The target is a sulfurtransferase of the TusA family from an unclassified Thiobacillus: MEKKIIDARNSFCPGPLMELIAGMKAAAVGDELEVLSTEKGSASDIPEWINKVGHEVIETREEGGVWHIFVRKLK

The starting design is a minibinder of 83 residues: NNEEEEEEIRRRAERRLRELRRLIRRVEERERKNGKGSEGEISVEMLKDHYRRILDLKKEDPITALFAVRILIRKAREYLRNN

Predicted structure:
Amino acid sequence: MEKKIIDARNSFCPGPLMELIAGMKAAAVGDELEVLSTEKGSASDIPEWINKVGHEVIETREEGGVWHIFVRKLK
Amino acid sequence: NNEEEEEEIRRRAERRLRELRRLIRRVEERERKNGKGSEGEISVEMLKDHYRRILDLKKEDPITALFAVRILIRKAREYLRNN
């Protein structure tokens, strides 16, 4: 199990999701990924996508205008 | 079964991609008339780049492609409303 950070703070929607998609493709089952985004839409779009494709949303929080979305690859 | 569901989702993604292609043409025309939007707004080049990536993604992951194209359509429509 690895923990990876996807820094998408300079990316506009759907860029943060697209970077996560690429990161998930490269990740191993059980890996945890953290997405950093300044796009408010990421906080709803990413969890929705994660649930739809059968992965896990660990946590979503906002700190200083940056959204932190924690996910785990399940398959 | 999963193959039928996946193929139906692929067809939906294809329809949405055709819609997005039309919206990109409209955004492109608006950009030519009014100039590029502010740094915080999506551009024609970003739309075209994401469109191409979604076309490739549709081949192996139509669920994700359908999800992504819907988001991109939303952003393109927001641009047209605001510009």
């Amino acid at each position: 199990m690895e923990k990876k950070i996807i820094d998408a703070r300079n990316s506009f929607c759907p860029g943060p999701l697209m970077e996560l998609i690429a990161g998930m493709k490269a990740a191993a089952v059980g890996d945890e990924l953290e997405v950093l985004s300044t796009e408010k839409g990421s906080a709803s779009d990413i969890p929705e996508w994660i649930n739809k494709v059968g992965h896990e949303v660990i946590e979503t929080r906002e700190e200083g205008g940056v959204w932190h979305i924690f996910v785990r690859k399940l398959k | 079964n999963n193959e039928e569901e996946e193929e139906e989702i692929r067809r939906r993604a294809e329809r949405r991609l055709r819609e997005l292609r039309r919206l990109i043409r409209r955004v492109e025309e608006r950009e030519r008339k009014n100039g590029k939007g502010s740094e915080g707004e999506i551009s024609v080049e970003m739309l075209k780049d994401h469109y191409r990536r979604i076309l490739d993604l549709k081949k192996e992951d139509p669920i994700t492609a359908l999800f992504a194209v819907r988001i991109l359509i939303r952003k393109a429509r927001e641009y047209l409303r605001n510009n």

The site on the target includes a loop carrying Phe12, Cys13 and Pro14, a helical stretch with Leu17, Met18, Glu19 and Ile21, and another with Asp45, Glu48, Trp49 and Lys52. The binder's second helix lies along the target from Phe12 to Lys25, while its third runs from target Lys52 and Trp49, past Asp45, to Cys13.

All structures and binding effects here are predicted by computer, and none is measured in a laboratory. Each design makes replacements in the incumbent, the best binder so far, and is compared with it.

## Design 1

Q: What happens on changing glutamate 41 to lysine?

A: The replacement is predicted to be neutral. The binder's Glu41 sits in a loop with no lasting target contact, and lysine only grazes target Phe12. Neither charge has a partner across the interface, which probably explains the indifference. The starting design remains the incumbent.

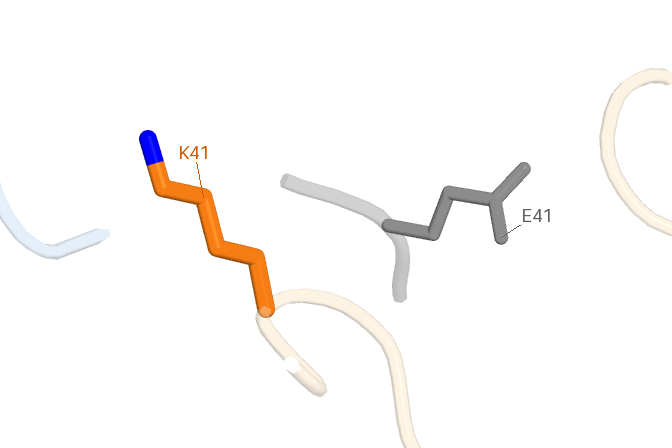
Glutamate 41 to lysine, with the old binder overlaid on the new pose, the old side chain gray and the new orange; target residues, blue in these close-ups, are too distant to appear. Only one of the repeated predictions is pictured each time, with dashes for its possible hydrogen bonds; the description keeps to bonds found in a majority of the models.

## Design 2

Q: How does the binder respond to isoleucine 42 to valine, arginine 53 to lysine and isoleucine 71 to threonine?

A: It ranks about the same, and the incumbent stays. Binder position 42 skims target Cys13 either way. Lys53 loses arginine's packing on target Met18, and Thr71 only brushes target Pro14 and Leu17, where isoleucine rested on Pro14 and Asp45. New contacts elsewhere, such as binder Ala68 against target Met18, may offset these losses.

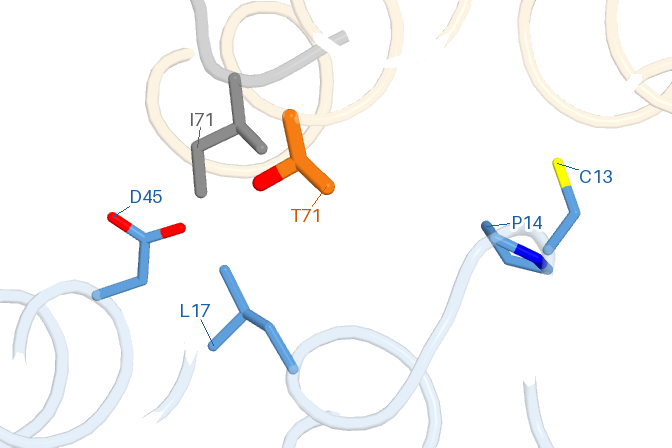
Isoleucine 71 to threonine, beside target Cys13, Pro14, Leu17 and Asp45.

## Design 3

Q: What does lysine 75 to threonine do?

A: It is predicted to be strongly beneficial. On the binder's third helix, Lys75 lay against target Cys13. Threonine packs on target Phe12 and hydrogen-bonds to the Cys13 backbone, so a short polar side chain seems to fit this loop better than a long, flexible cation. Binder Arg53 also gains a salt bridge to target Glu19, and binder Ile54 settles on target Met18. This design becomes the incumbent.

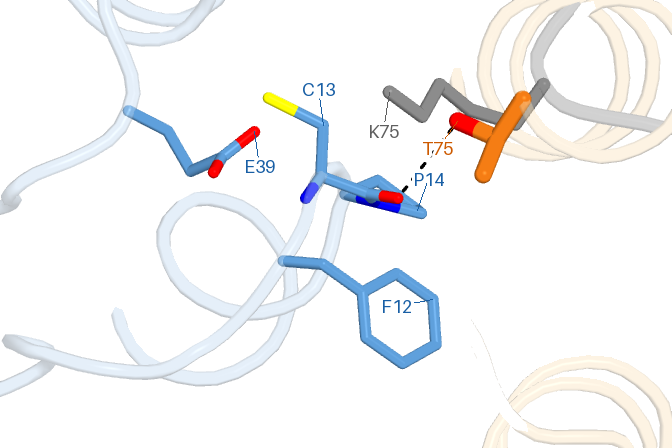
Lysine 75 to threonine, with target Phe12, Cys13, Pro14 and Glu39.

## Design 4

Q: What follows from glutamate 60 to tyrosine, isoleucine 63 to tyrosine and threonine 64 to methionine?

A: The design ranks far worse and is dropped. Binder Tyr60 barely reaches target Lys25, and Tyr63 trades isoleucine's packing on target Lys52 for a slight touch on Trp49. Met64 still covers target Ile21 and Trp49, but threonine's hydrogen bond to Trp49 is gone. Either loss could matter.

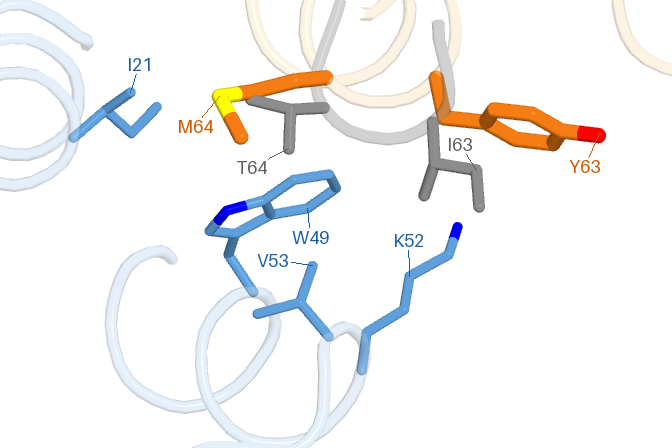
Threonine 64 to methionine and isoleucine 63 to tyrosine, near target Ile21, Trp49, Lys52 and Val53.

## Design 5

Q: How do methionine 46 to glutamate, leucine 72 to threonine and threonine 75 to tyrosine fare?

A: Together they rank far better, and all three enter the incumbent. Binder Glu46 loosens methionine's contact with target Phe12, while Thr72 packs on target Pro14 as leucine did. Tyr75 gives up threonine's backbone bond, but lies against target Cys13 and Pro14 and hydrogen-bonds to Asp45. A ring suits proline's nonpolar surface and a hydroxyl suits a carboxylate, although this design cannot apportion the credit.

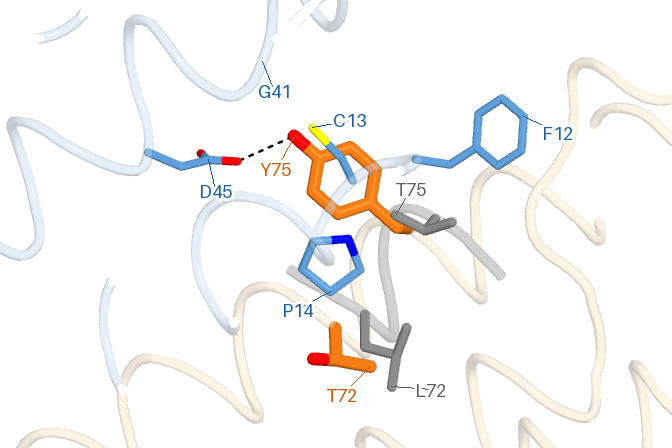
Threonine 75 to tyrosine and leucine 72 to threonine, among target Phe12, Cys13, Pro14 and Asp45.

## Design 6

Q: What is the effect of isoleucine 71 to alanine?

A: The prediction is strongly deleterious, so isoleucine stays. Binder Ile71 packs on target Leu17 and Asp45, whereas alanine barely reaches its neighbors. Binder His50 and Ile54 also come off target Met18. A lone methyl group is probably too small to support this part of the interface.

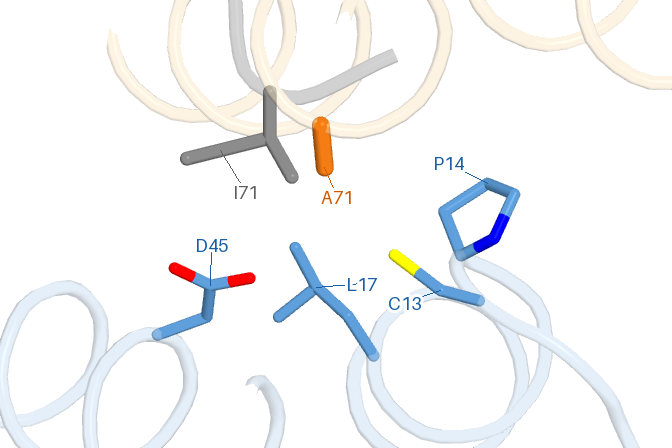
Isoleucine 71 to alanine, facing target Cys13, Pro14, Leu17 and Asp45.

## Design 7

Q: What about serine 43 to aspartate, threonine 64 to serine and isoleucine 71 to alanine?

A: This ranks worse, and the incumbent stands. The pose shifts, and binder Asp43 packs on target Phe12, which serine did not. Ser64 preserves threonine's contacts, including the hydrogen bond to target Trp49, while Ala71 again loses its packing. The penalty is milder than for Ala71 alone, perhaps because of added contact around target Phe12.

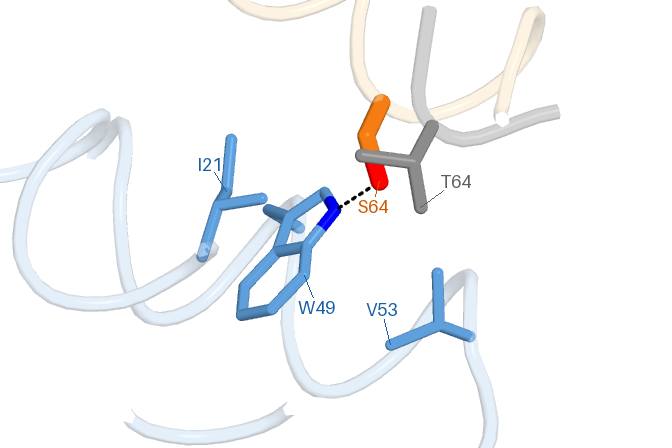
Threonine 64 to serine, with target Ile21, Trp49 and Val53.

## Design 8

Q: Where do glycine 40 to tyrosine, threonine 64 to serine and alanine 68 to serine leave the binder?

A: It ranks far worse, and none is kept. Binder position 40 still just grazes target Phe12, and Ser64 retains threonine's contacts. Ser68 brings a hydroxyl near target Pro14, Leu17, Met18 and Ile21, a nonpolar patch whose Met18 and Ile21 alanine lightly touched. Burying that hydroxyl may be costly, but the contacts show no clear cause.

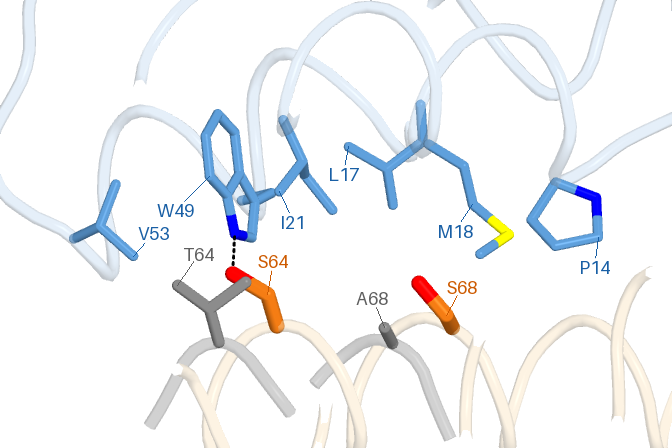
Threonine 64 to serine and alanine 68 to serine, near target Leu17, Met18, Ile21 and Trp49.

## Design 9

Q: What comes of glutamate 41 to tryptophan, alanine 68 to methionine and tyrosine 75 to tryptophan?

A: The set is predicted to be strongly deleterious and is discarded. Binder Trp41 finds no stable contact. Met68 presses into the nonpolar patch, yet binder Leu57 and Ile71 lose packing, which suggests crowding. Trp75 rests on target Phe12 and Cys13, without tyrosine's contact with Pro14 or its bond to Asp45.

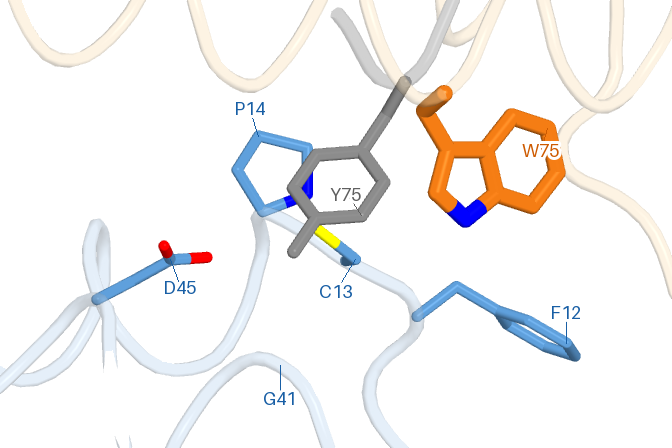
Tyrosine 75 to tryptophan, beside target Phe12, Cys13, Pro14 and Asp45.

## Design 10

Q: How does isoleucine 54 to arginine compare?

A: It ranks far worse, so Ile54 remains. This residue of the binder's second helix packs on target Met18, which arginine scarcely touches. The pose moves, and binder His50 and Arg53 lose Met18 too. A long, charged side chain apparently disrupts the cluster around this methionine.

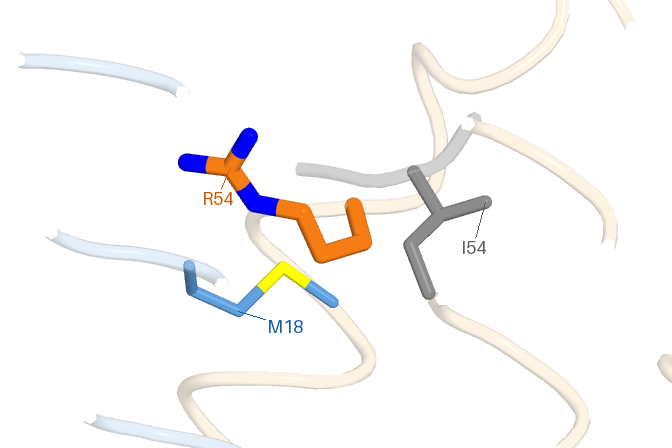
Isoleucine 54 to arginine, next to target Met18.

## Design 11

Q: What do leucine 57 to valine, phenylalanine 67 to valine and threonine 72 to aspartate bring?

A: Their predicted effect is strongly deleterious, and the incumbent holds. Binder Val57 falls short of target Ile21. Val67 packs on target Trp49 and Lys52 but loses the ring's reach to Leu17 and Glu48, and Asp72 barely meets target Pro14. All three give up packing, so the cost may be shared.

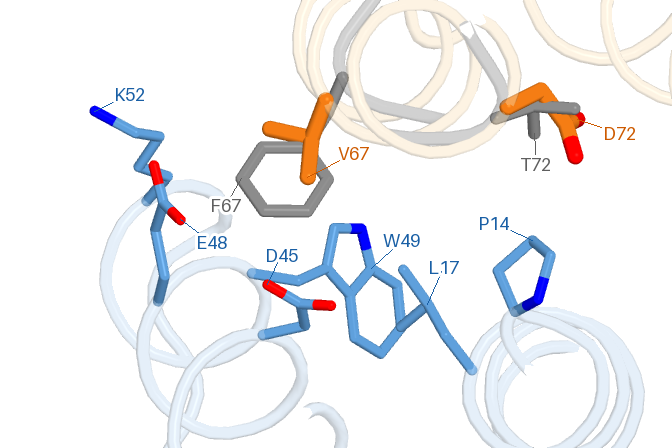
Phenylalanine 67 to valine and threonine 72 to aspartate, with target Pro14, Leu17, Glu48, Trp49 and Lys52.

## Design 12

Q: And isoleucine 42 to leucine, arginine 53 to tryptophan and isoleucine 63 to valine?

A: These rank far worse and are set aside. Binder Leu42 remains peripheral, and Val63 still packs on target Lys52. Trp53 covers target Met18 and Ile21, but forfeits arginine's salt bridge to Glu19 and hydrogen bond to the Met18 backbone. Binder Ile54 and Leu57 also lose their packing, possibly displaced by the bulky ring.

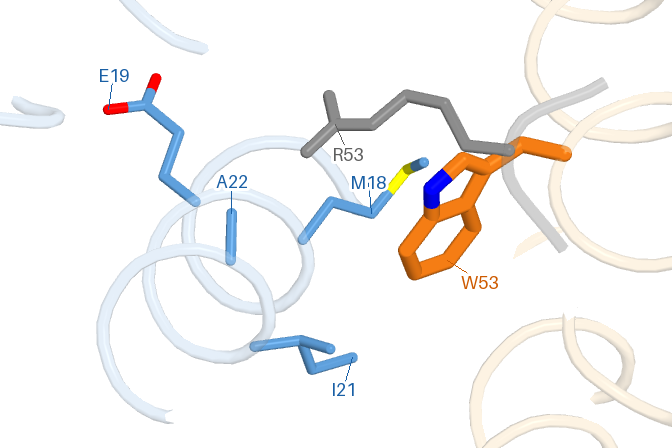
Arginine 53 to tryptophan, over target Met18, Glu19, Ile21 and Ala22.

## Design 13

Q: What happens with phenylalanine 67 to arginine?

A: It is predicted to be strongly deleterious, and phenylalanine stays. Binder Arg67 makes a salt bridge with target Glu48, but the ring's packing on Leu17, Glu48 and Trp49 disappears, as does binder Thr64's bond to Trp49. An ion pair seems a poor substitute for filling this largely hydrophobic hollow.

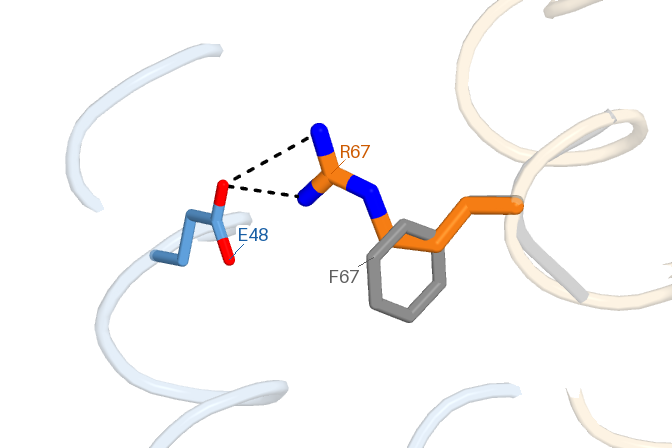
Phenylalanine 67 to arginine beside target Glu48, with the old binder overlaid on the new pose.

## Design 14

Q: How do glycine 40 to valine, histidine 50 to tryptophan and threonine 64 to leucine perform?

A: The design ranks far worse and is not retained. Binder Val40 has no steady contact. Trp50 extends histidine's packing on target Pro14 and Met18 to Cys13 and Gly15, and bonds to the Cys13 backbone. However, the pose shifts, Leu64 abandons target Trp49 for Leu17, Met18 and Ile21, and binder Arg53 and Ile54 leave Met18. The added bulk may spoil the overall fit.

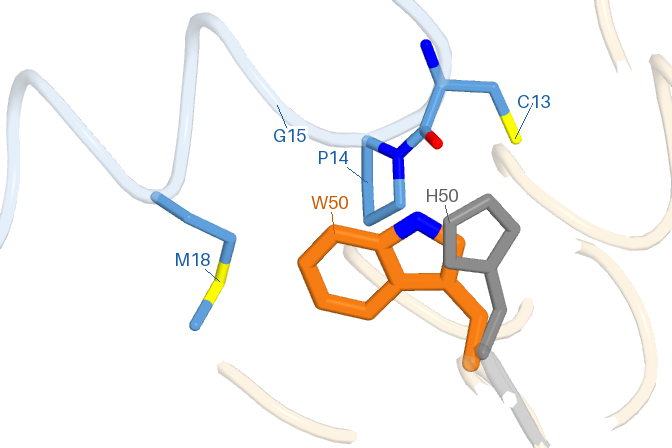
Histidine 50 to tryptophan near target Cys13, Pro14, Gly15 and Met18, with the old binder overlaid on the new pose.

## Design 15

Q: What does threonine 72 to leucine do?

A: Restoring the starting residue ranks far worse, so Thr72 stays. Both side chains pack on target Pro14, but with leucine, binder Tyr75 loses Pro14 and its hydrogen bond to target Asp45. The smaller threonine probably leaves the tyrosine room to settle, so these two positions appear to work as a pair.

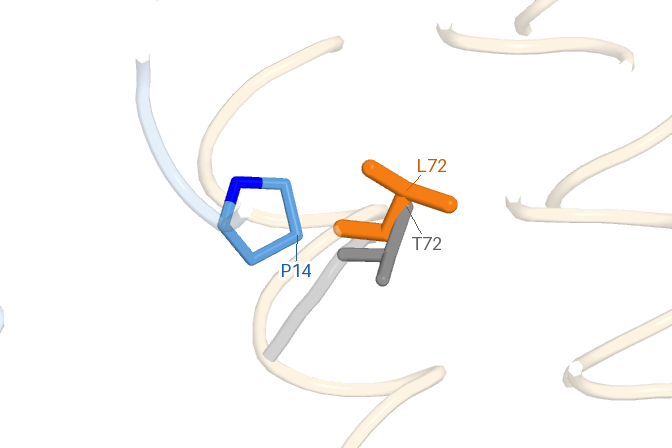
Threonine 72 to leucine, against target Pro14.

## Design 16

Q: What results from histidine 50 to valine, arginine 53 to tryptophan and isoleucine 63 to phenylalanine?

A: A strongly deleterious effect is predicted, and the incumbent continues. Binder Val50 keeps target Pro14 but loses Met18. Trp53 again sacrifices arginine's polar contacts, with binder Ile54 and Leu57 losing their packing as before. Phe63 adds target Val53 to its contact with Lys52. Suspicion falls on Trp53, though it is not tested alone.

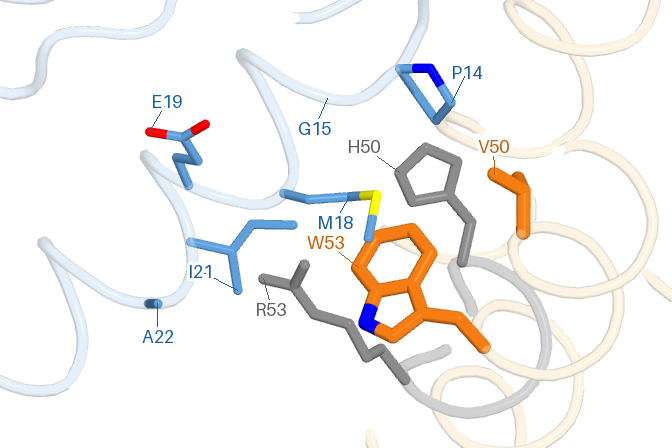
Arginine 53 to tryptophan and histidine 50 to valine, with target Pro14, Met18, Glu19 and Ile21.

## Design 17

Q: How does glycine 40 to tyrosine fare by itself?

A: It is predicted to be neutral and is not adopted. Either residue in this binder loop merely skims target Phe12. That suggests the penalty in design 8 comes from Ser64, Ser68 or the combination.

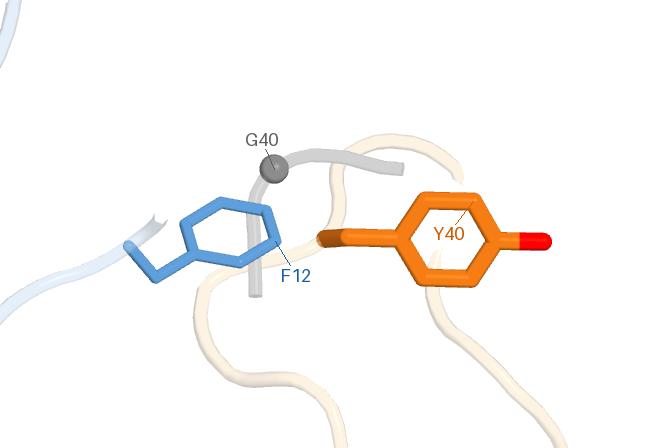
Glycine 40 to tyrosine, near target Phe12.

## Design 18

Q: What about glycine 40 to valine, alanine 68 to glycine and tyrosine 75 to phenylalanine?

A: They rank far worse, leaving the incumbent in place. Binder Val40 makes no lasting contact. Gly68 loses alanine's light touch on target Met18 and Ile21 and may weaken the helix. Phe75 has no hydroxyl for target Asp45 and, like tryptophan earlier, trades Pro14 for Phe12. This fits a role for tyrosine's hydroxyl without isolating it.

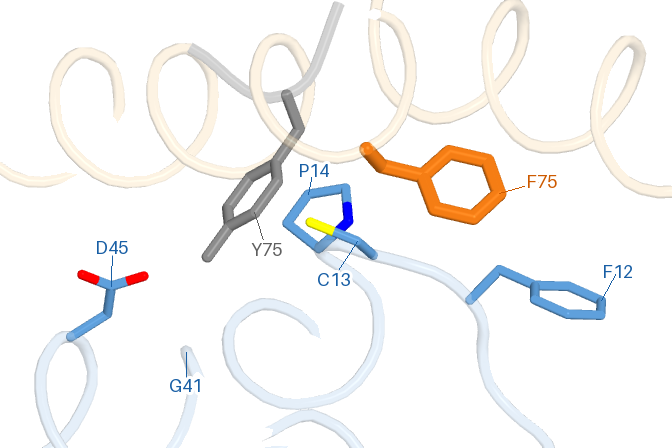
Tyrosine 75 to phenylalanine, among target Phe12, Cys13, Pro14 and Asp45.

## Design 19

Q: What is the effect of glutamate 39 to aspartate?

A: The design ranks about the same, and the incumbent is kept. Neither acid at this binder loop position holds a target contact, and the gains and losses elsewhere seem to balance.

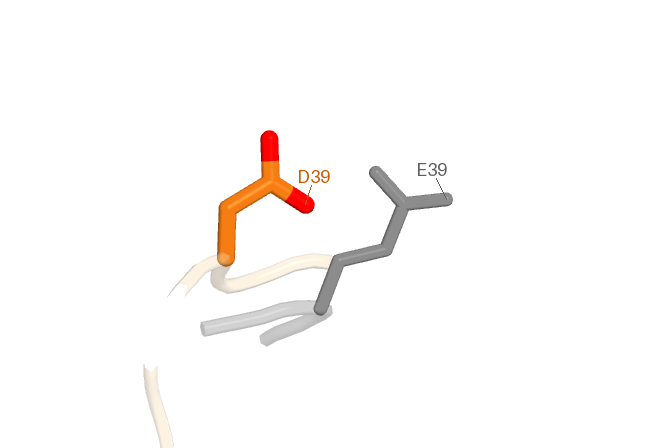
Glutamate 39 to aspartate, with no target residue near enough to draw.

## The best design and what the target wants

Design 5 is the best overall, ranking far better than the start with a confidently predicted interface. It carries methionine 46 to glutamate, leucine 72 to threonine and lysine 75 to tyrosine: NNEEEEEEIRRRAERRLRELRRLIRRVEERERKNGKGSEGEISVEELKDHYRRILDLKKEDPITALFAVRITIRYAREYLRNN

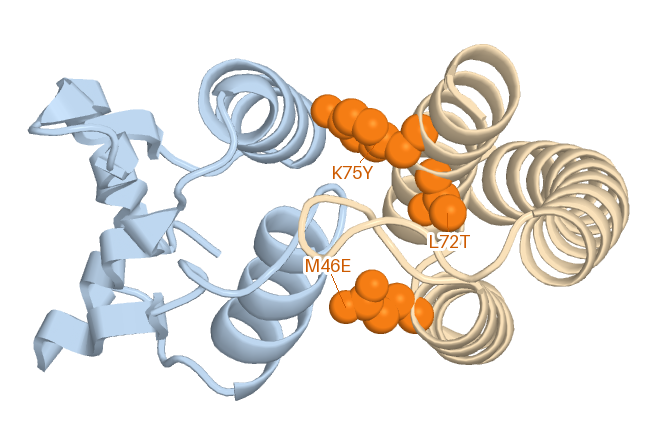
The final complex, with the target pale blue, the binder pale orange and side chains that differ from the start as orange spheres.

The predictions favor a hydrophobic center. Single replacements support binder Phe67 against target Leu17 and Trp49, Ile71 against Leu17, and Ile54 against Met18. They also support a compact Thr72 on target Pro14, which appears to let binder Tyr75 pack on the loop and bond to target Asp45.

With less certainty, since the evidence comes from combined replacements, they favor binder Arg53 for target Glu19 and the Met18 backbone, a small hydroxyl at 64 for target Trp49, and alanine at 68. Binder His50, Leu57 and Ile63 complete the packing, and Arg74 pairs with target Asp45.

The predictions argue against arginine at binder positions 54 or 67, alanine at 71 and leucine at 72 beside Tyr75, and more tentatively against added bulk at 50, 53, 64 or 68. Single replacements at loop positions 39 to 41 make little predicted difference.